# Mutations at a nanobody interface with a Dyella nuclease domain-containing protein

The target was a nuclease domain-containing protein from Dyella, or possibly one domain of it. The site comprised a helical surface bearing aromatic and charged side chains, together with adjoining loops. The binder was a 115-residue nanobody.

Target sequence: MKRSTPIARTAMKRSSRPKMTPARKAAAGEDCTLNVAGVCNYNAETVILAHFRWLGDCGGSMKPTDLQAAYGCSECNRWTDSPTPAERNATYESDRNFYALRAMVRTQLRMVAKGIIQVKGVAA

Starting nanobody: QVQLQESGGGLVQPGGSLRLSCAASGSISSFFEVGWYRQPPGKQREWVATIKRSGKIAYADSVKGRFAISRDNAKNTVYLQMNDLKPEDTAVYYCNANDILTESWGQGTQVTVSS

A model of the two together, with the target as the first chain:
Amino acid sequence: MKRSTPIARTAMKRSSRPKMTPARKAAAGEDCTLNVAGVCNYNAETVILAHFRWLGDCGGSMKPTDLQAAYGCSECNRWTDSPTPAERNATYESDRNFYALRAMVRTQLRMVAKGIIQVKGVAA
Amino acid sequence: QVQLQESGGGLVQPGGSLRLSCAASGSISSFFEVGWYRQPPGKQREWVATIKRSGKIAYADSVKGRFAISRDNAKNTVYLQMNDLKPEDTAVYYCNANDILTESWGQGTQVTVSS
């Protein structure tokens, strides 16, 4: 009879190297899905899986998942995270929500098409 | 996917005007954003103007006061009125439409501003 040892829960004392999930790795070569008017640089080389911090759990200890994220170029990602004072106008919050919603839809459909996400009962 | 086709480009003297048209193969009113971009010779594509489904309009600083974007939903057409044209406005102009799922581009129309 084999007794399993509990998996040790090691504190993550690793360097600042980010965790590279399949969704994050797949950002290489993607076109930006945010396409923020006047901001997007249309440079696929800068595209990452940009996480939308304001869409994470409001509990203060929860971060957005790879599903509260989108493939965004460096300028669109900066705009959603650290807008300039001029960019932070009266409609910035509603514009950011609109672009994030659009980008998440586009990104998740690409993830389904690539096989990164598999959702039963959903046409791809 | 909606197809976009630009027209109205050409050769014009500095200070002149042109009106670009972008005809869509489907309903333009379903797009969240429609707009114009340009690619000057030897440079990267740059944003010019956008009109959102809400009617909100924005322009690049370099064209404010000289260019006007508009749309005619009945004709499924977006326009760019370009006034007081300058040599630096020389570029291929592209129409762009963004809906919830996809981004569509036209083939481009050449605008040349030269004496």

All structures and outcomes were computed, and none was tested by experiment. Numbering is sequential along each chain, with no antibody scheme applied. Each design was compared with its parent, the best design up to that point. Mutated positions belong to the nanobody, and the partners they touched belong to the target.

## Glu33Ser/Asp99Gln

Glu33 in CDR1 formed a salt bridge with Arg102 and lay against Tyr99, to which it hydrogen-bonded. The backbone of Asp99 in CDR3 hydrogen-bonded to Arg106. The pair was predicted to be strongly deleterious. No reliable pose emerged, possibly because serine lacks the charge and reach to engage Arg102.

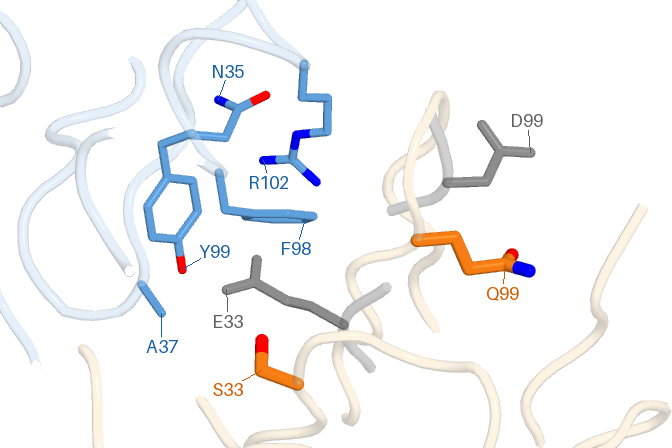
Glu33Ser/Asp99Gln near target Tyr99 and Arg102, with old side chains gray, new ones orange and target residues blue. These views use one predicted model apiece and draw its polar contacts as dashes; a bond that most other predictions lack is treated as absent in the text.

## Phe32Met/Thr50Trp

Phe32 in CDR1 rested against Phe98, and Thr50 in CDR2 against Ala37. Predicted affinity was much lower. The binder could not be placed with confidence; tryptophan may have crowded the Ala37 loop, although neither mutation was isolated.

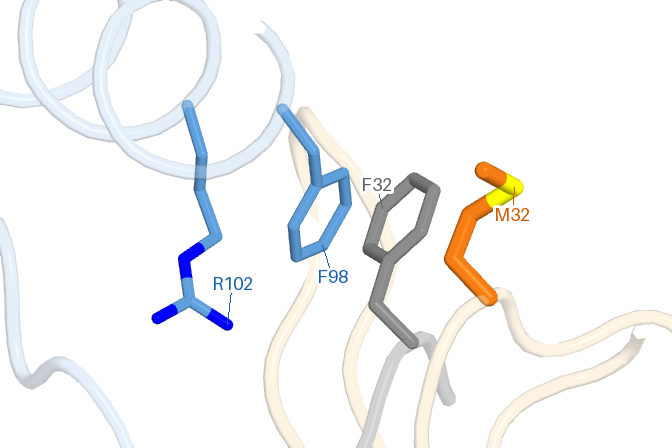
Phe32Met near target Phe98 and Arg102.

## Asp99Ser/Leu101Phe

In CDR3, Asp99 held Arg106 through its backbone, while Leu101 grazed Val105, Arg106 and Leu109. These mutations were predicted to destabilize the complex. The pose was uncertain, leaving no contacts to explain the loss.

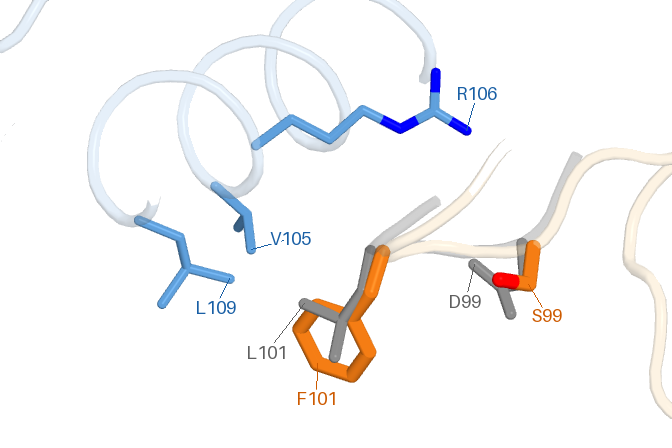
Asp99Ser/Leu101Phe near target Val105, Arg106 and Leu109.

## Glu33Ile/Asp99Trp

Hydrophobic residues replaced Glu33, the partner of Tyr99 and Arg102, and Asp99, a backbone partner of Arg106. The combination was predicted to be highly deleterious. No dependable pose was found, perhaps because isoleucine can reproduce neither the hydrogen bond nor the salt bridge of glutamate.

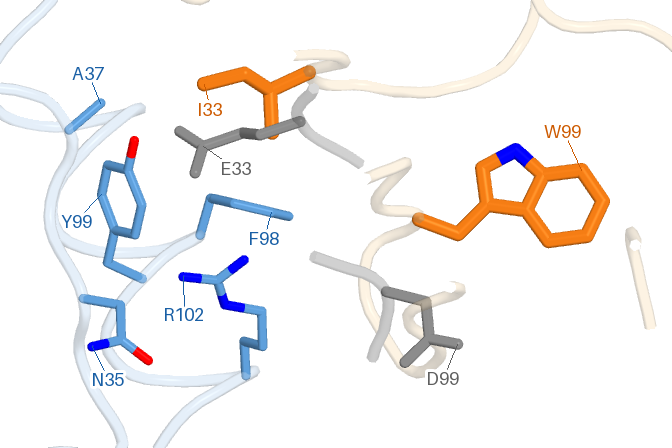
Glu33Ile/Asp99Trp near target Phe98, Tyr99 and Arg102.

## Phe32Asp/Glu33Phe

This design swapped the order of ring and acid in CDR1, where Phe32 met Phe98 and Glu33 met Tyr99 and Arg102. Predicted affinity fell sharply. The binding mode was unresolved, suggesting that an acid one position away did not substitute for Glu33.

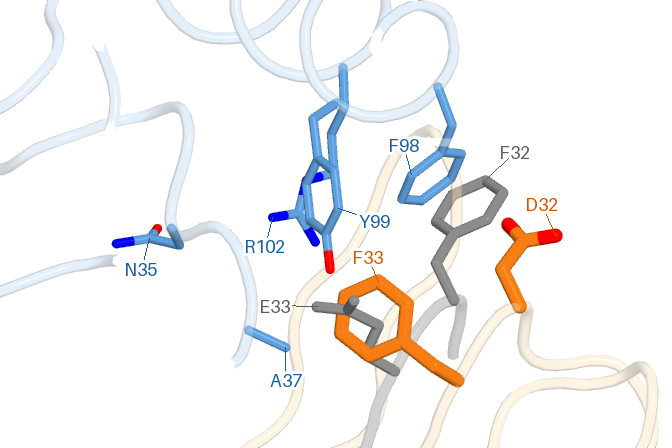
Phe32Asp/Glu33Phe near target Phe98, Tyr99 and Arg102.

## Glu33Lys/Thr102Leu

Glu33 paired with Arg102, and the backbone of Thr102 in CDR3 bonded to Arg106. Mutating both was predicted to destabilize the complex severely. No credible pose remained. Repulsion between lysine and Arg102 was a plausible cause, though leucine may have contributed.

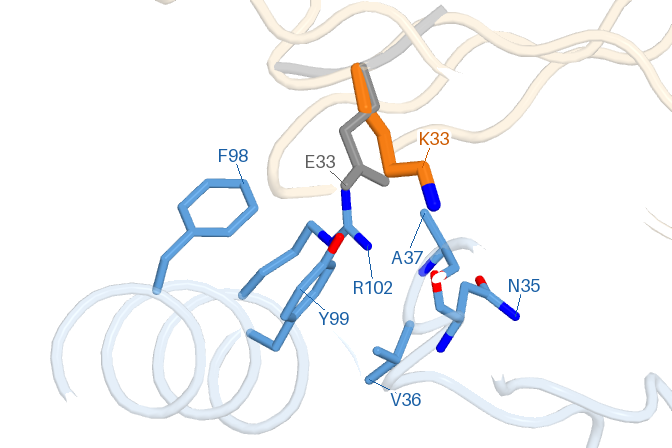
Glu33Lys, laid onto the parent's pose, near target Tyr99 and Arg102.

## Lys56Val/Asn98Asp

Lys56 in CDR2 hydrogen-bonded to Thr91 and formed a salt bridge with Asp95. Asn98 in CDR3 lay against Arg102 and hydrogen-bonded to Arg106. The design was predicted to be neutral, and the parent was retained.

In a shifted pose, Val56 touched Tyr92 and Asp98 formed salt bridges with Arg102 and Arg106. These gains may have been offset by losing the lysine salt bridges to Asp95, the Glu103 hydrogen bond to Tyr42 and the Trp105 contact with that ring.

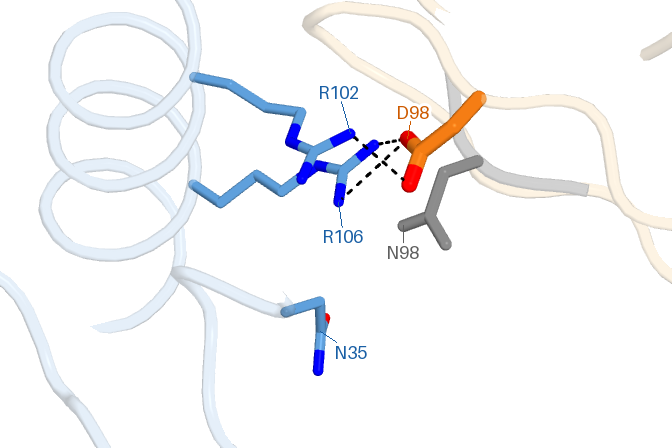
Asn98Asp near target Asn35, Arg102 and Arg106.

## Phe32Gly/Asp99Asn

These mutations removed the ring that met Phe98 and the charge of Asp99, whose backbone bonded to Arg106. They were predicted to be beneficial, and the design became the parent.

Gly32 only brushed Phe98, and Asn99 kept the backbone bond. In CDR2, Ser54 gained contact with Tyr92 and a hydrogen bond to Asp95. Lys52 traded its Asp95 salt bridge for packing, while Lys56 lost its bond to Thr91 and framework Tyr37 its packing against Tyr42. Removing the ring may have let CDR2 settle differently, but the credit could not be divided between the mutations.

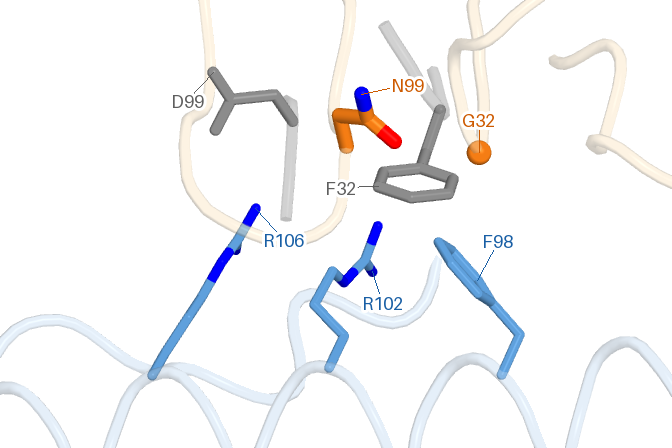
Phe32Gly/Asp99Asn near target Phe98, Arg102 and Arg106.

## Lys52Asp/Asn99Gly

Lys52 lay against Asp95 and hydrogen-bonded to Tyr99, while the Asn99 backbone bound Arg106. Predicted affinity was lower than the parent's.

The Gly99 backbone bonded to Arg102 and Arg106, but Asp52 only skimmed Ala37 and Tyr99. Although Arg53 gained a salt bridge with Asp95, Ser54 lost Tyr92 and its side-chain bond to Asp95. A short acid near Asp95 may have unsettled CDR2.

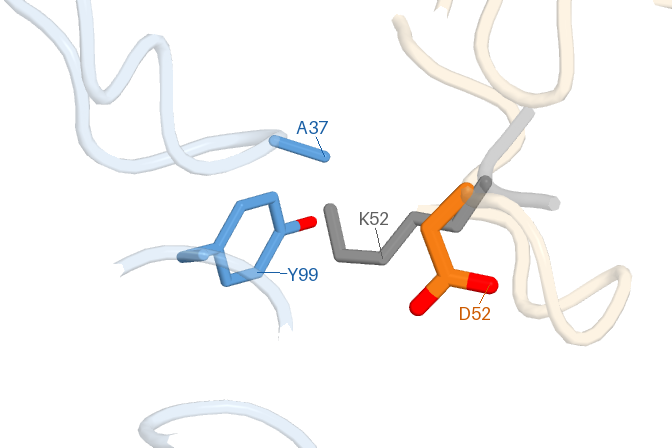
Lys52Asp near target Ala37 and Tyr99, with the parent laid onto the new pose.

## Gly32Val

A branched side chain replaced Gly32, which made marginal contact with Phe98. This was predicted to be strongly deleterious. Val32 found no lasting partner, and although Lys52 regained its Asp95 salt bridge, Ser54 left Tyr92 and framework Trp47 left Ala37. The parent's arrangement probably depended on glycine's small size or backbone freedom.

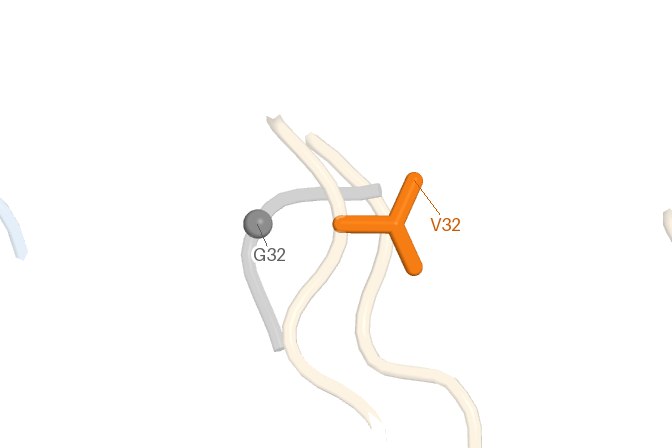
Gly32Val, with the parent laid onto the new pose and no target residue close enough to draw.

## Gly32Met/Glu33Gln

Gly32 lay at the edge of Phe98, and Glu33 engaged Tyr99 and Arg102. The mutations were predicted to destabilize the complex greatly. The model gave no trustworthy pose. Glutamine keeps the shape of glutamate but cannot form its salt bridge, which may have compounded any effect of methionine.

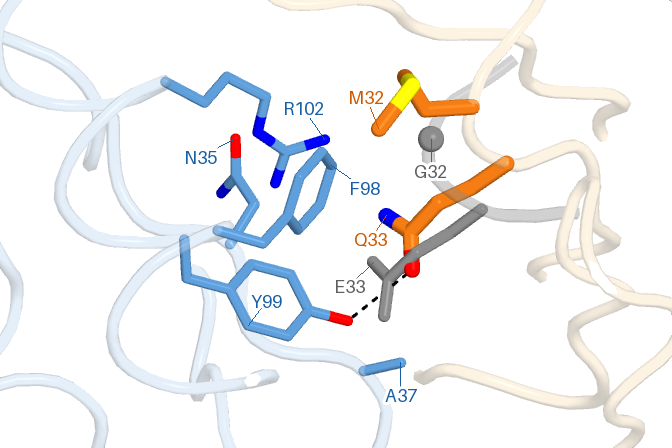
Gly32Met/Glu33Gln near target Phe98, Tyr99 and Arg102.

## Gly32Met

Here methionine alone replaced the glycine bordering Phe98. Predicted affinity was far lower, so the preceding loss could not be assigned to Glu33Gln. Met32 made no persistent contact, and Ser54 lost Tyr92 and its bond to Asp95. As with valine, a side chain here appeared to disturb CDR2 indirectly.

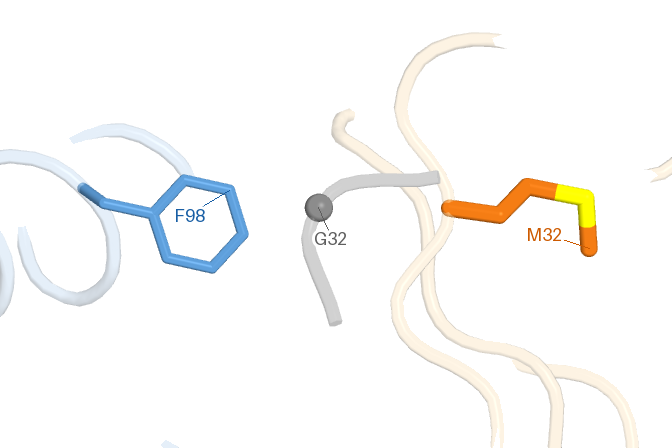
Gly32Met near target Phe98.

## Ser54Arg

Ser54 sat against Tyr92 and hydrogen-bonded to Asp95. Its replacement was predicted to be highly deleterious. Despite the nearby acid, Arg54 made no stable contact. Arg53 paired with Asp95, while Lys56 lost Ala90 and the Asn89 backbone. Arginine was probably too large for the close approach that serine allowed.

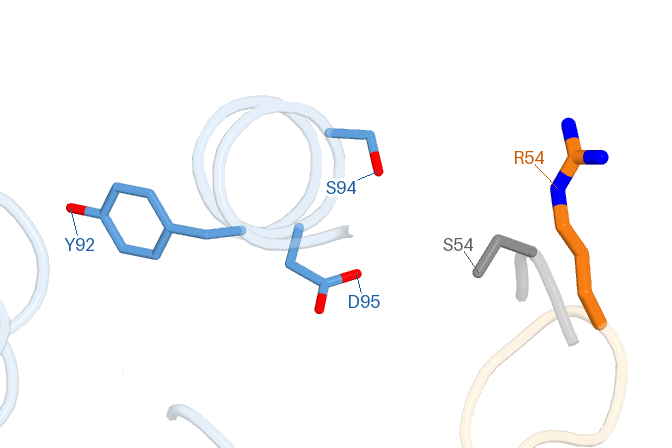
Ser54Arg near target Tyr92, Ser94 and Asp95.

## Ala58Tyr/Thr102Ser

Ala58 in CDR2 scarcely reached Ala90, and the Thr102 backbone bonded to Arg106. This pair was predicted to destabilize the complex markedly. Tyr58 lay against Ala37 and Gly38, but Ser102 held no consistent contact, and Ser54 and Lys56 lost hydrogen bonds to Asp95 and Asn89, respectively. The ring may have displaced CDR2, or serine may have loosened CDR3.

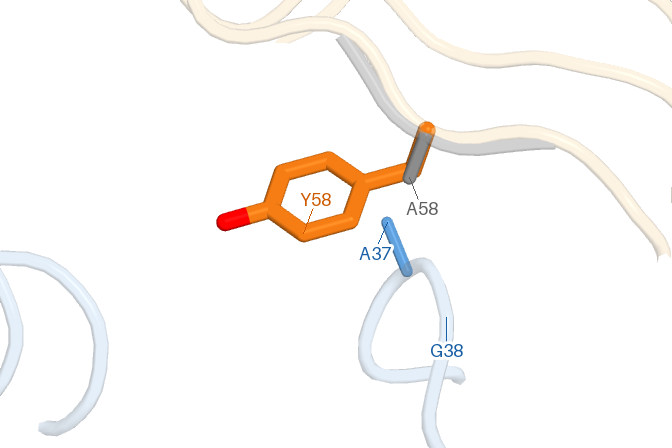
Ala58Tyr near target Ala37 and Gly38, with the parent laid onto the new pose.

## Ala58Ile

Ala58, in faint contact with Ala90, was changed alone to isoleucine. The mutation was predicted to stabilize the complex and was carried forward.

Ile58 touched both Ala37 and Ala90. Lys52 gained hydrogen bonds to Thr91 and the Ala90 backbone, and Tyr37 again packed against Tyr42, although Trp47 lost Ala37. A medium-sized aliphatic side chain likely filled the space between the target's alanines better than a methyl group did.

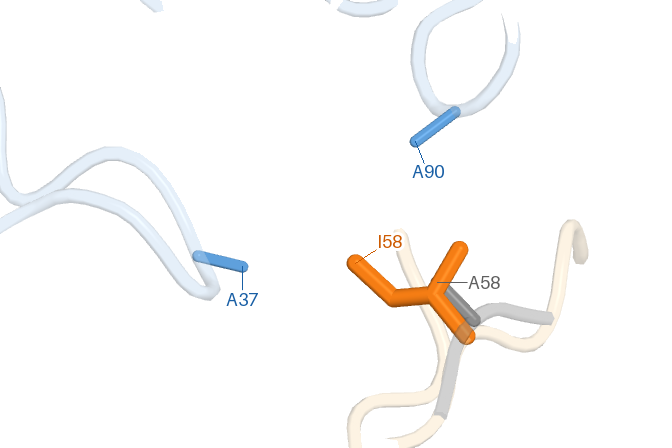
Ala58Ile near target Ala37 and Ala90.

## Ile100Val

Ile100 in CDR3 contacted Phe98 and bonded to Arg106 through its backbone. Predicted affinity was essentially unchanged, and the parent was kept. Val100 preserved the bond but lost Phe98, suggesting that this packing contributed little.

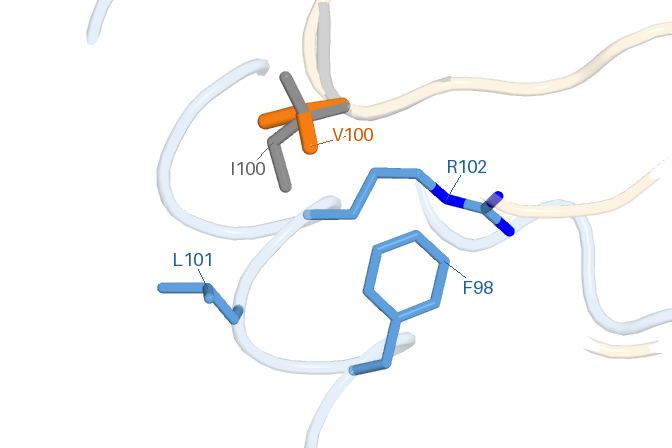
Ile100Val near target Phe98 and Arg102.

## Final design and interface preferences

The best design carried Phe32Gly/Ala58Ile/Asp99Asn. Its interface was modelled with confidence, and its predicted affinity was much higher than that of the starting nanobody.

Final nanobody: QVQLQESGGGLVQPGGSLRLSCAASGSISSFGEVGWYRQPPGKQREWVATIKRSGKIIYADSVKGRFAISRDNAKNTVYLQMNDLKPEDTAVYYCNANNILTESWGQGTQVTVSS

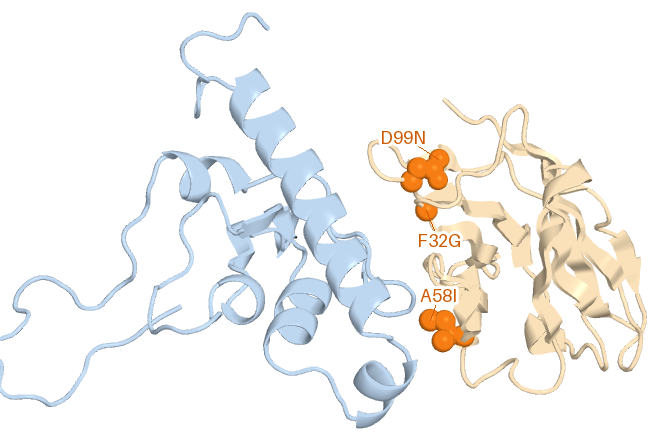
The final complex, with the target pale blue, the nanobody pale orange and side chains that differ from the start as orange spheres.

The predictions favored a binder that met the target's arginines with polar groups. Glu33 paired with Arg102 and bonded to Tyr99, Asn98 bonded to both arginines, and the backbone of binder residues 99–102 held Arg106. Every design lacking Glu33 fared far worse, although each carried a second mutation. Position 100 tolerated isoleucine or valine.

In CDR2, the predictions favored a small polar residue at 54 against Tyr92 and Asp95, and isoleucine at 58 between Ala37 and Ala90. Lysines at 52 and 56 bonded to the target's Asn89–Thr91 stretch. Binder Tyr37, Glu103 and Trp105 surrounded target Tyr42, but were not varied.

The clearest changes to avoid were valine or methionine in place of Gly32 and arginine at 54. An acid at 52 and large rings at 50 or 58 were also disfavored, though only in paired mutations. New salt bridges to Asp95 did not by themselves raise predicted affinity; the models favored keeping CDR2 closely seated against Tyr92.